# Reshaping a two-helix minibinder, swap by swap

We start with a 63-residue minibinder whose two helices lie against a PsbP-related protein from Bacteroidaceae.

Here is the target: MPQNTTDVSTFTGSETDLGNGMKEYINNSCGFSCQYPSTWETIGKSDTEQILQLRGHGVSSLTVSYIKAPSKGAMEHMYDLLINSMKESRSENINIYGKTFERISGKMECAVAGGGSIHINQNIVIHMNEETLENFIITSTTSDDSSESEVQEIIKTIRIN

And here is our starting design: MKELIEFLMKWFVRIFRSQFESLLEYLSDKGGKEPDYEAVEDFFDNFMDRLYKRLMKIDEEYR

Predicted starting complex, target first:
Amino acid sequence: MPQNTTDVSTFTGSETDLGNGMKEYINNSCGFSCQYPSTWETIGKSDTEQILQLRGHGVSSLTVSYIKAPSKGAMEHMYDLLINSMKESRSENINIYGKTFERISGKMECAVAGGGSIHINQNIVIHMNEETLENFIITSTTSDDSSESEVQEIIKTIRIN
Amino acid sequence: MKELIEFLMKWFVRIFRSQFESLLEYLSDKGGKEPDYEAVEDFFDNFMDRLYKRLMKIDEEYR
């Protein structure tokens, strides 16, 4: 069994241009894939725990984390922290290609220079393997309907093998 | 208890770090205006303050 190390070369995913305005990310080390618009770009350095970071238009972003929790109880505490960190938070189950995810959504406000603020919508989508306690956590941030629509299209393409 | 707190600290911060970085890059790229680093730092500090308060409540309940 591969050790869960910090060796990024062991956990590196790959991107493919699908030729229809979309790109596909595939990580065979952890069994994750998704598709995203070609106008979004990968940013930052991925590792074994933060496997994909995407930036879209404006403040929009989406990241995928792959983590192992020390217990189911630890995940319950993390769910509570996520729900309580946002305004108007909601939690619901969603199904994507036969896998059940918990979606935690809410709102935040960030002040900007010169007065005013950016209103941020957040979606945190989690799939927990109850036997291994390995989790995929997909975190997205948007500030307008167009970016939110793009994020939802990305989320719909998630596959976990 | 220590393992639980370390997990919660590590992953709560990591989940929200990319939002902070994206916000900074967006503000830095816009129109030649200086980013409001104080406001962005306040946003992040409020996040961390809520996390610390939650962890203190968990620790208190498990005494």

Every structure and every change in binding we discuss is computed, not measured at the bench.

On the binder's first helix, L4, F7, L8 and F12 meet a largely hydrophobic target helix running from A74 to S85. Binder K10 and R14 pair with target E49, and binder E25 with target R55. The second helix runs back from target A113, past M108, to H77. Each step starts from the running best and is judged against it.

## 1. S18N+E25W

With S18N+E25W, predicted affinity stays about the same. Binder N18 hydrogen-bonds to target Q50, while W25 still leans on target R55 but gives up the salt bridge. Gains and losses may cancel, and we keep the starting design.

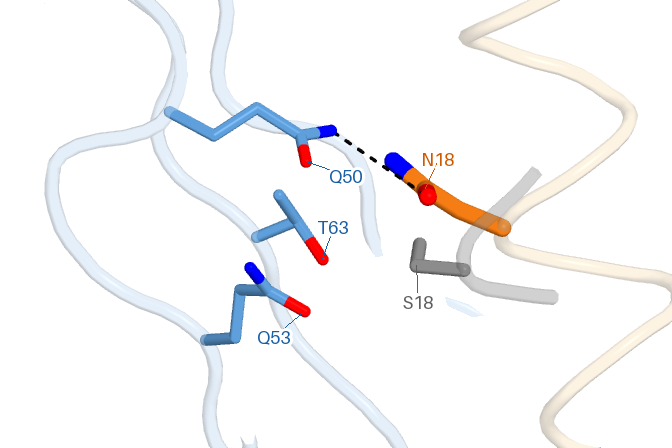
S18N near target Q50, Q53 and T63, with the old side chain gray, the new one orange and target residues blue. These views use one predicted model apiece and draw its polar contacts as dashes; the discussion ignores those that don't recur across predictions.

## 2. L8V+F47Y

Under L8V+F47Y, the modelled interface becomes weaker. Binder L8 normally rests on target H77, M78 and L81, and F47 on target M108. Valine may be too short for that patch, but the variant has no reliable placement, and we cannot separate the swaps.

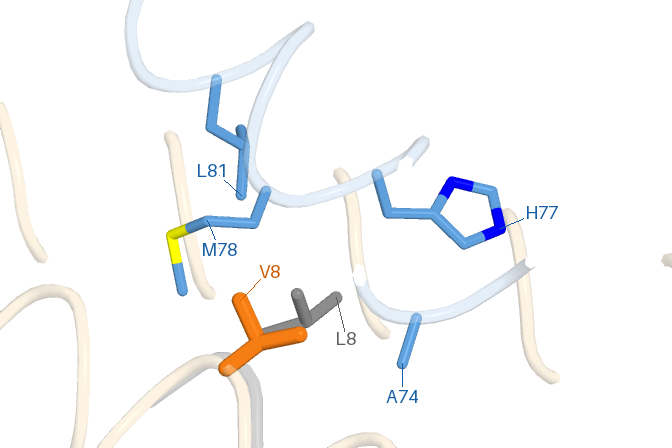
L8V beside target H77, M78 and L81.

## 3. Y26L+R50I

Consider Y26L+R50I, which is expected to leave binding much as it is. The binder shifts: L26 keeps target V59 and trades G58 and I118 for I120, T141 and S143. At binder position 50, packing replaces a hydrogen bond to the backbone of target S85. We keep neither swap.

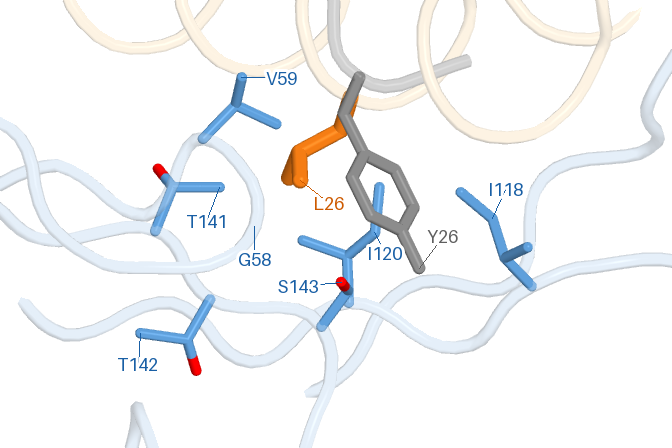
Y26L near target V59, I120 and T141, with the old binder laid onto the new pose.

## 4. F7I+Y62L

With F7I+Y62L, affinity is predicted to fall. We remove binder F7's ring from among target I67, P70 and M78, along with binder Y62's hydrogen bond to target H77. Either loss could matter, and there is no trustworthy new structure to consult.

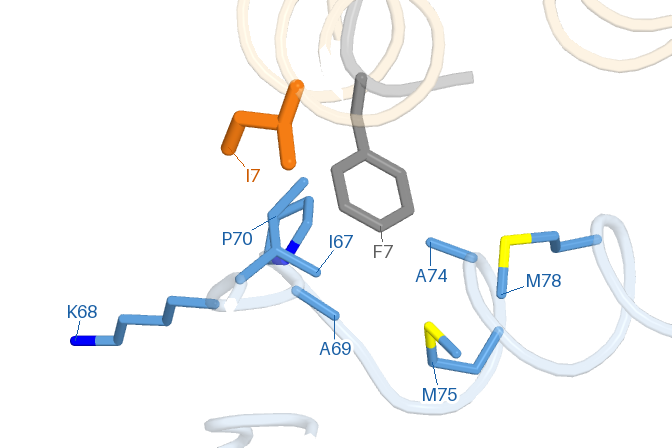
F7I among target I67, P70, M75 and M78.

## 5. F7L+R54K

Under F7L+R54K, the computed interface weakens, and the binder's placement becomes uncertain. Binder R54 normally lies against target L81, so that swap may contribute. Still, two aliphatic replacements for F7 now accompany setbacks, suggesting that its pocket prefers a broad aromatic ring.

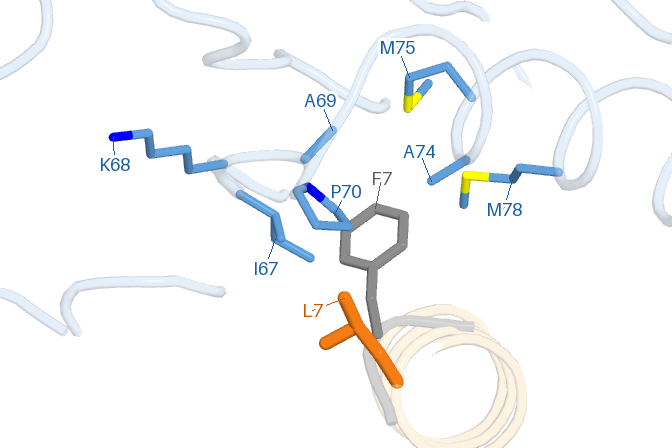
F7L among target I67, P70, M75 and M78.

## 6. S22T+P35D

Consider S22T+P35D, which improves predicted binding. Binder S22 only grazes the target, whereas T22, with its extra methyl group, settles against target V59 and T141. Binder D35 reaches target A113, where proline had no lasting contact. Either may help, and both enter the running best.

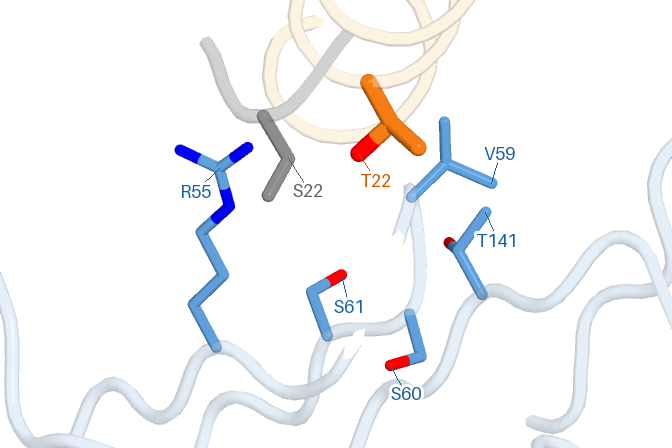
S22T beside target V59, S61 and T141.

## 7. W11Q+E25W

With W11Q+E25W, expected affinity holds roughly steady. Binder Q11 keeps target I67 and exchanges E49 and S65 for M78, so a large ring seems dispensable here. Target R55 loses its salt bridges to binder E25 and D29, while W25 touches target R55 and V59. We keep neither.

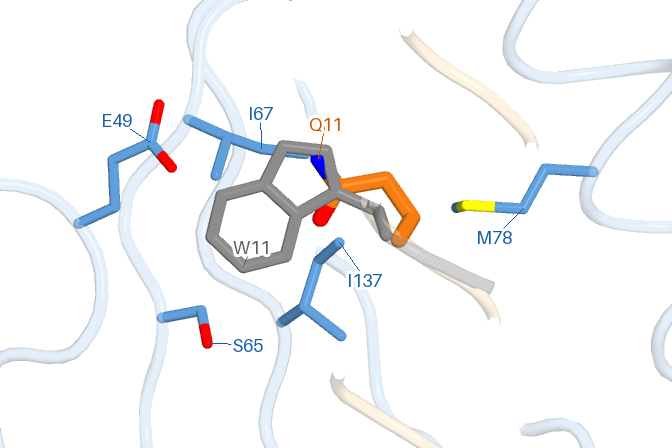
W11Q near target E49, I67 and M78.

## 8. L8I+R14K

Under L8I+R14K, the predicted interface gets weaker. Binder K14 preserves the salt bridge to target E49, but I8 loses target H77 and M78, keeping only L81. That points, without proof, to position 8: isoleucine branches closer to the backbone and may fit less well.

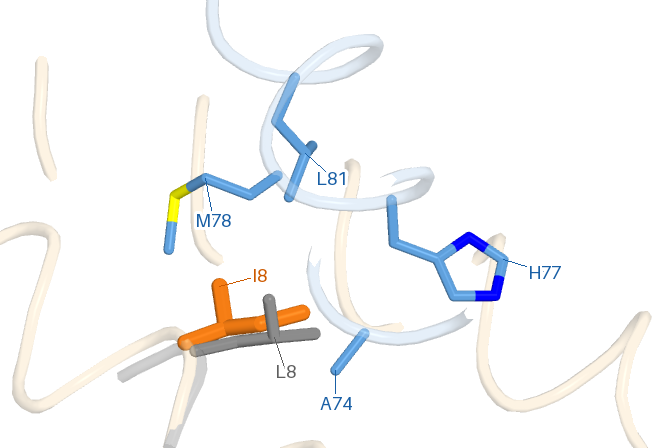
L8I beside target H77, M78 and L81.

## 9. Y26R+L55K

Take Y26R+L55K, which makes modelled binding far worse. Binder Y26 normally rests on target V59, and L55 brushes target L81. Placing positive charges beside these hydrophobic residues is plausibly costly, though no dependable arrangement emerges to confirm it.

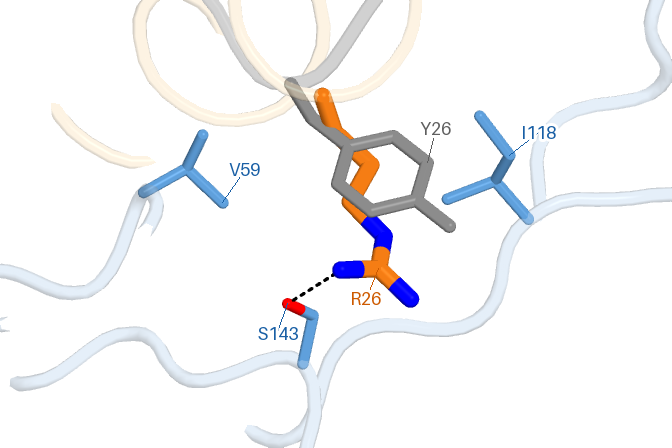
Y26R near target V59, I118 and S143.

## 10. D35A+I58Q

With D35A+I58Q, computed affinity hardly moves. Binder A35 only skims target A113, and Q58 leaves target L81 to hover near H77 and D80. These outlying contacts seem to carry little weight, and the running best stands.

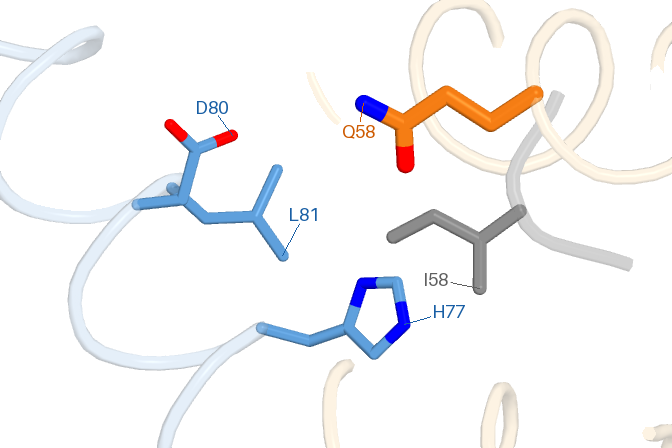
I58Q near target H77, D80 and L81.

## 11. T22E

Under T22E, the modelled interface is about as strong as before. Binder E22 meets target S61 in place of V59 and T141. Threonine's particular contacts therefore look replaceable, though we stay with T22.

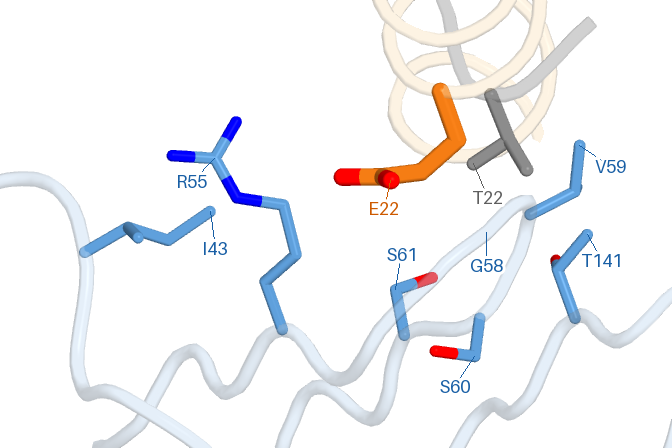
T22E near target V59, S61 and T141.

## 12. Q19A+F47H

Consider Q19A+F47H, which is predicted to improve binding. Binder A19 gives up glutamine's hydrogen bond to target Q122 and its packing against M108 and I120. Binder H47 touches target S85 and M108, just as phenylalanine does. The contacts don't explain the gain, but both swaps carry forward.

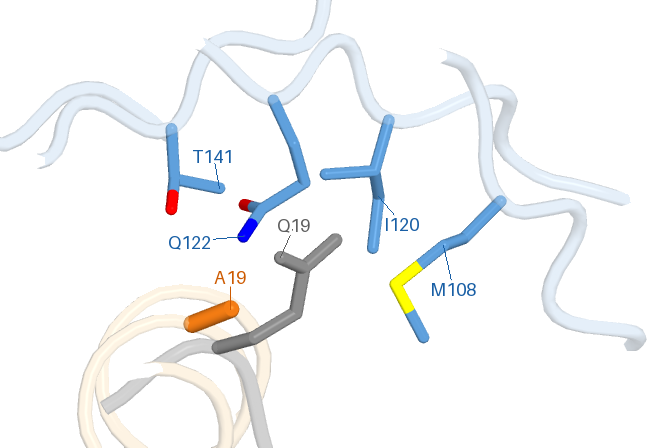
Q19A near target M108, I120, Q122 and T141.

## 13. R14Y+L23W

With R14Y+L23W, expected affinity drops. Binder Y14 replaces the salt bridge to target E49 with a hydrogen bond, and W23 adds target M108 to leucine's contacts. Meanwhile, binder W11 slips off target E49 and S65. The lost charge or the added bulk could be responsible.

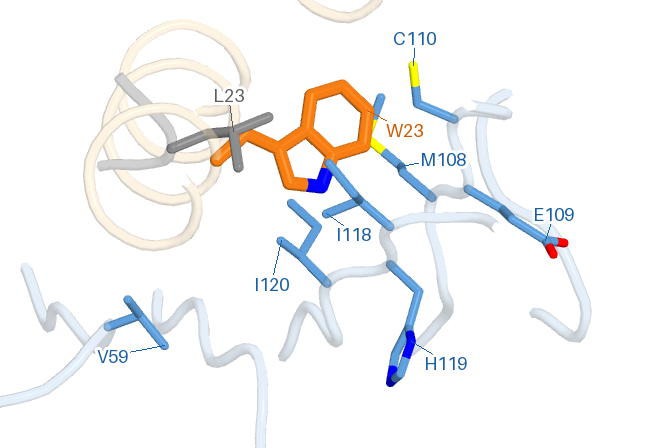
L23W among target M108, C110, I118 and I120.

## 14. D42K

Under D42K, the computed interface is neither clearly stronger nor weaker. Neither side chain makes lasting contact with the target, which probably explains why reversing the charge matters so little. Binder D42 stays.

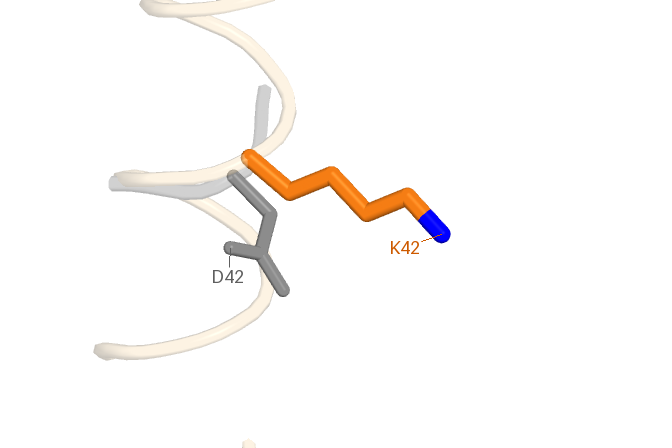
D42K, with no target residue near enough to draw.

## 15. A39S

Take A39S, which improves modelled binding. Binder A39 scarcely reaches target A111, while S39 sits against target V112. Elsewhere, binder L23 gains target V59, and binder D29 pairs with target R55. The small hydroxyl may help seat this end of the binder, and S39 joins the running best.

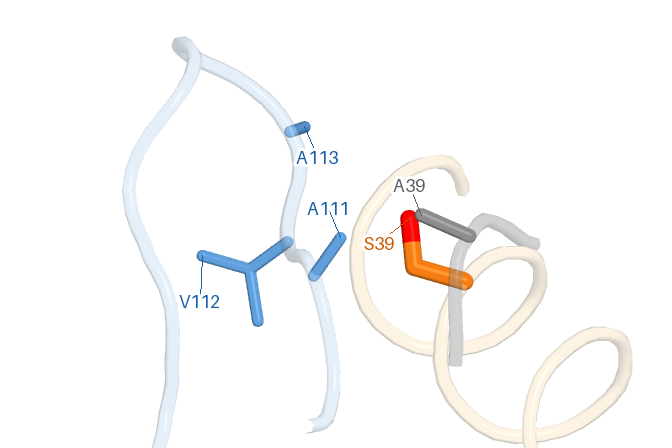
A39S beside target A111, V112 and A113.

## 16. E25W

With E25W alone, predicted affinity stays about level. Binder W25 loses the salt bridge but remains against target R55. An aromatic ring can lie favorably along arginine, which may compensate. We keep E25.

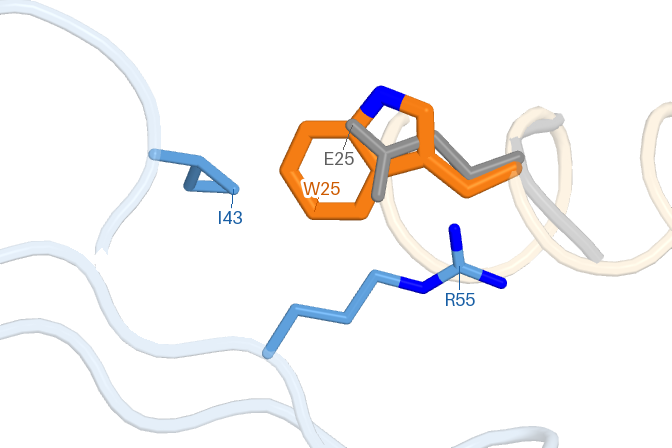
E25W near target I43 and R55.

## 17. F12M+R17G

Under F12M+R17G, the predicted interface becomes stronger. Binder M12 keeps target L81 and L82 and releases S85, while binder L51 gains target S85 and binder L55 gains target L81. Flexible methionine may let the second helix settle closer. Position 17 has no steady target contact either way, but could act indirectly. We adopt both.

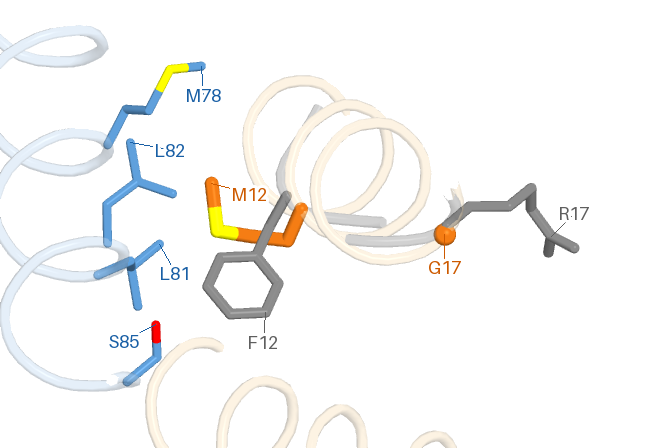
F12M+R17G, with target M78, L81, L82 and S85.

## 18. E25W+N46D

Consider E25W+N46D, which leaves computed binding about where it is. Binder W25 again exchanges a salt bridge for packing on target R55, and position 46 stays out of steady contact. The running best is unchanged.

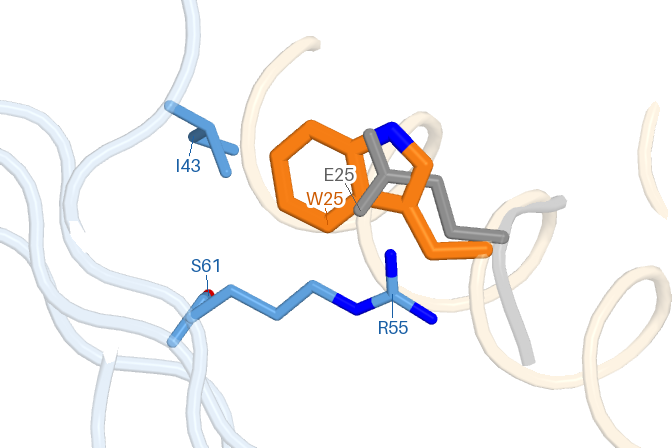
E25W near target I43, R55 and S61.

## 19. F43M+L51A

With F43M+L51A, affinity is expected to decrease. Binder F43 spans target M108, E109, C110 and I120, whereas M43 keeps only C110. Binder A51 loses target S85 and hardly reaches L81. Both swaps thin the second helix's hydrophobic face, which probably accounts for the decline.

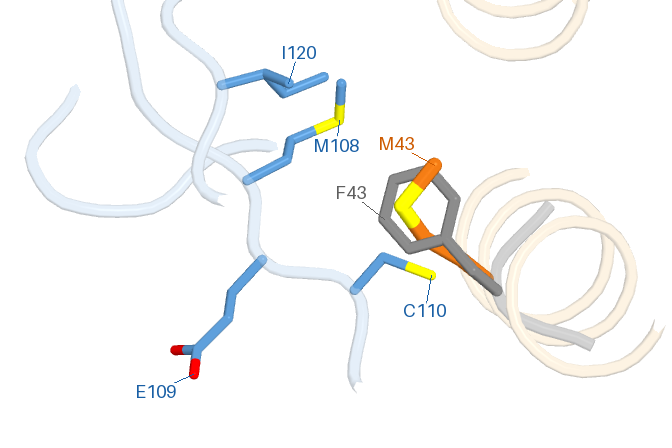
F43M beside target M108, E109, C110 and I120.

## What this target wants

Our best design carries F12M+R17G+Q19A+S22T+P35D+A39S+F47H, and its predicted binding is far better than the starting design's, with a confidently modelled interface.

Here is its sequence: MKELIEFLMKWMVRIFGSAFETLLEYLSDKGGKEDDYESVEDFFDNHMDRLYKRLMKIDEEYR

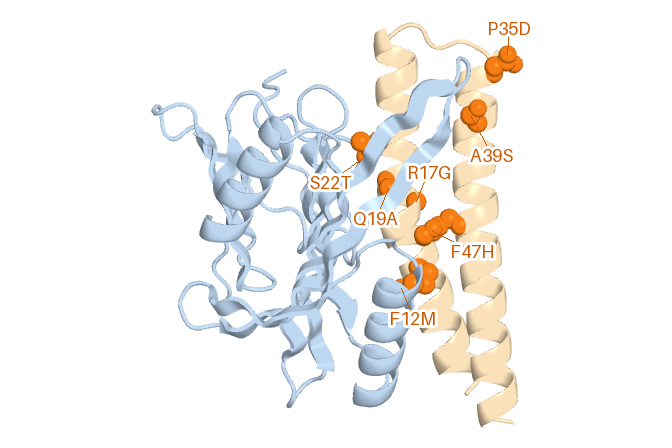
The final complex, with the target pale blue, the binder pale orange and side chains that differ from the start as orange spheres.

The predictions favor well-fitted hydrophobic side chains along the target helix: an aromatic ring at binder position 7, leucines at 8 and 51, and methionine at 12, tried together with glycine at 17. Around target C110 and I120, they favor keeping binder F43 and L23. Nearby, they favor small residues, binder A19, T22 and S39, along with histidine at 47. Most of this evidence comes from paired swaps, and only S39 earns its gain alone.

At the edges, the favored design keeps a positive charge at binder position 14, facing target E49, while target R55 accepts either glutamate or tryptophan at binder position 25. Binder positions 11, 35, 42, 46 and 58 appear tolerant. The predictions argue against shrinking or rebranching the hydrophobic anchors, crowding position 23, and putting positive charges at 26 and 55, beside target V59 and L81.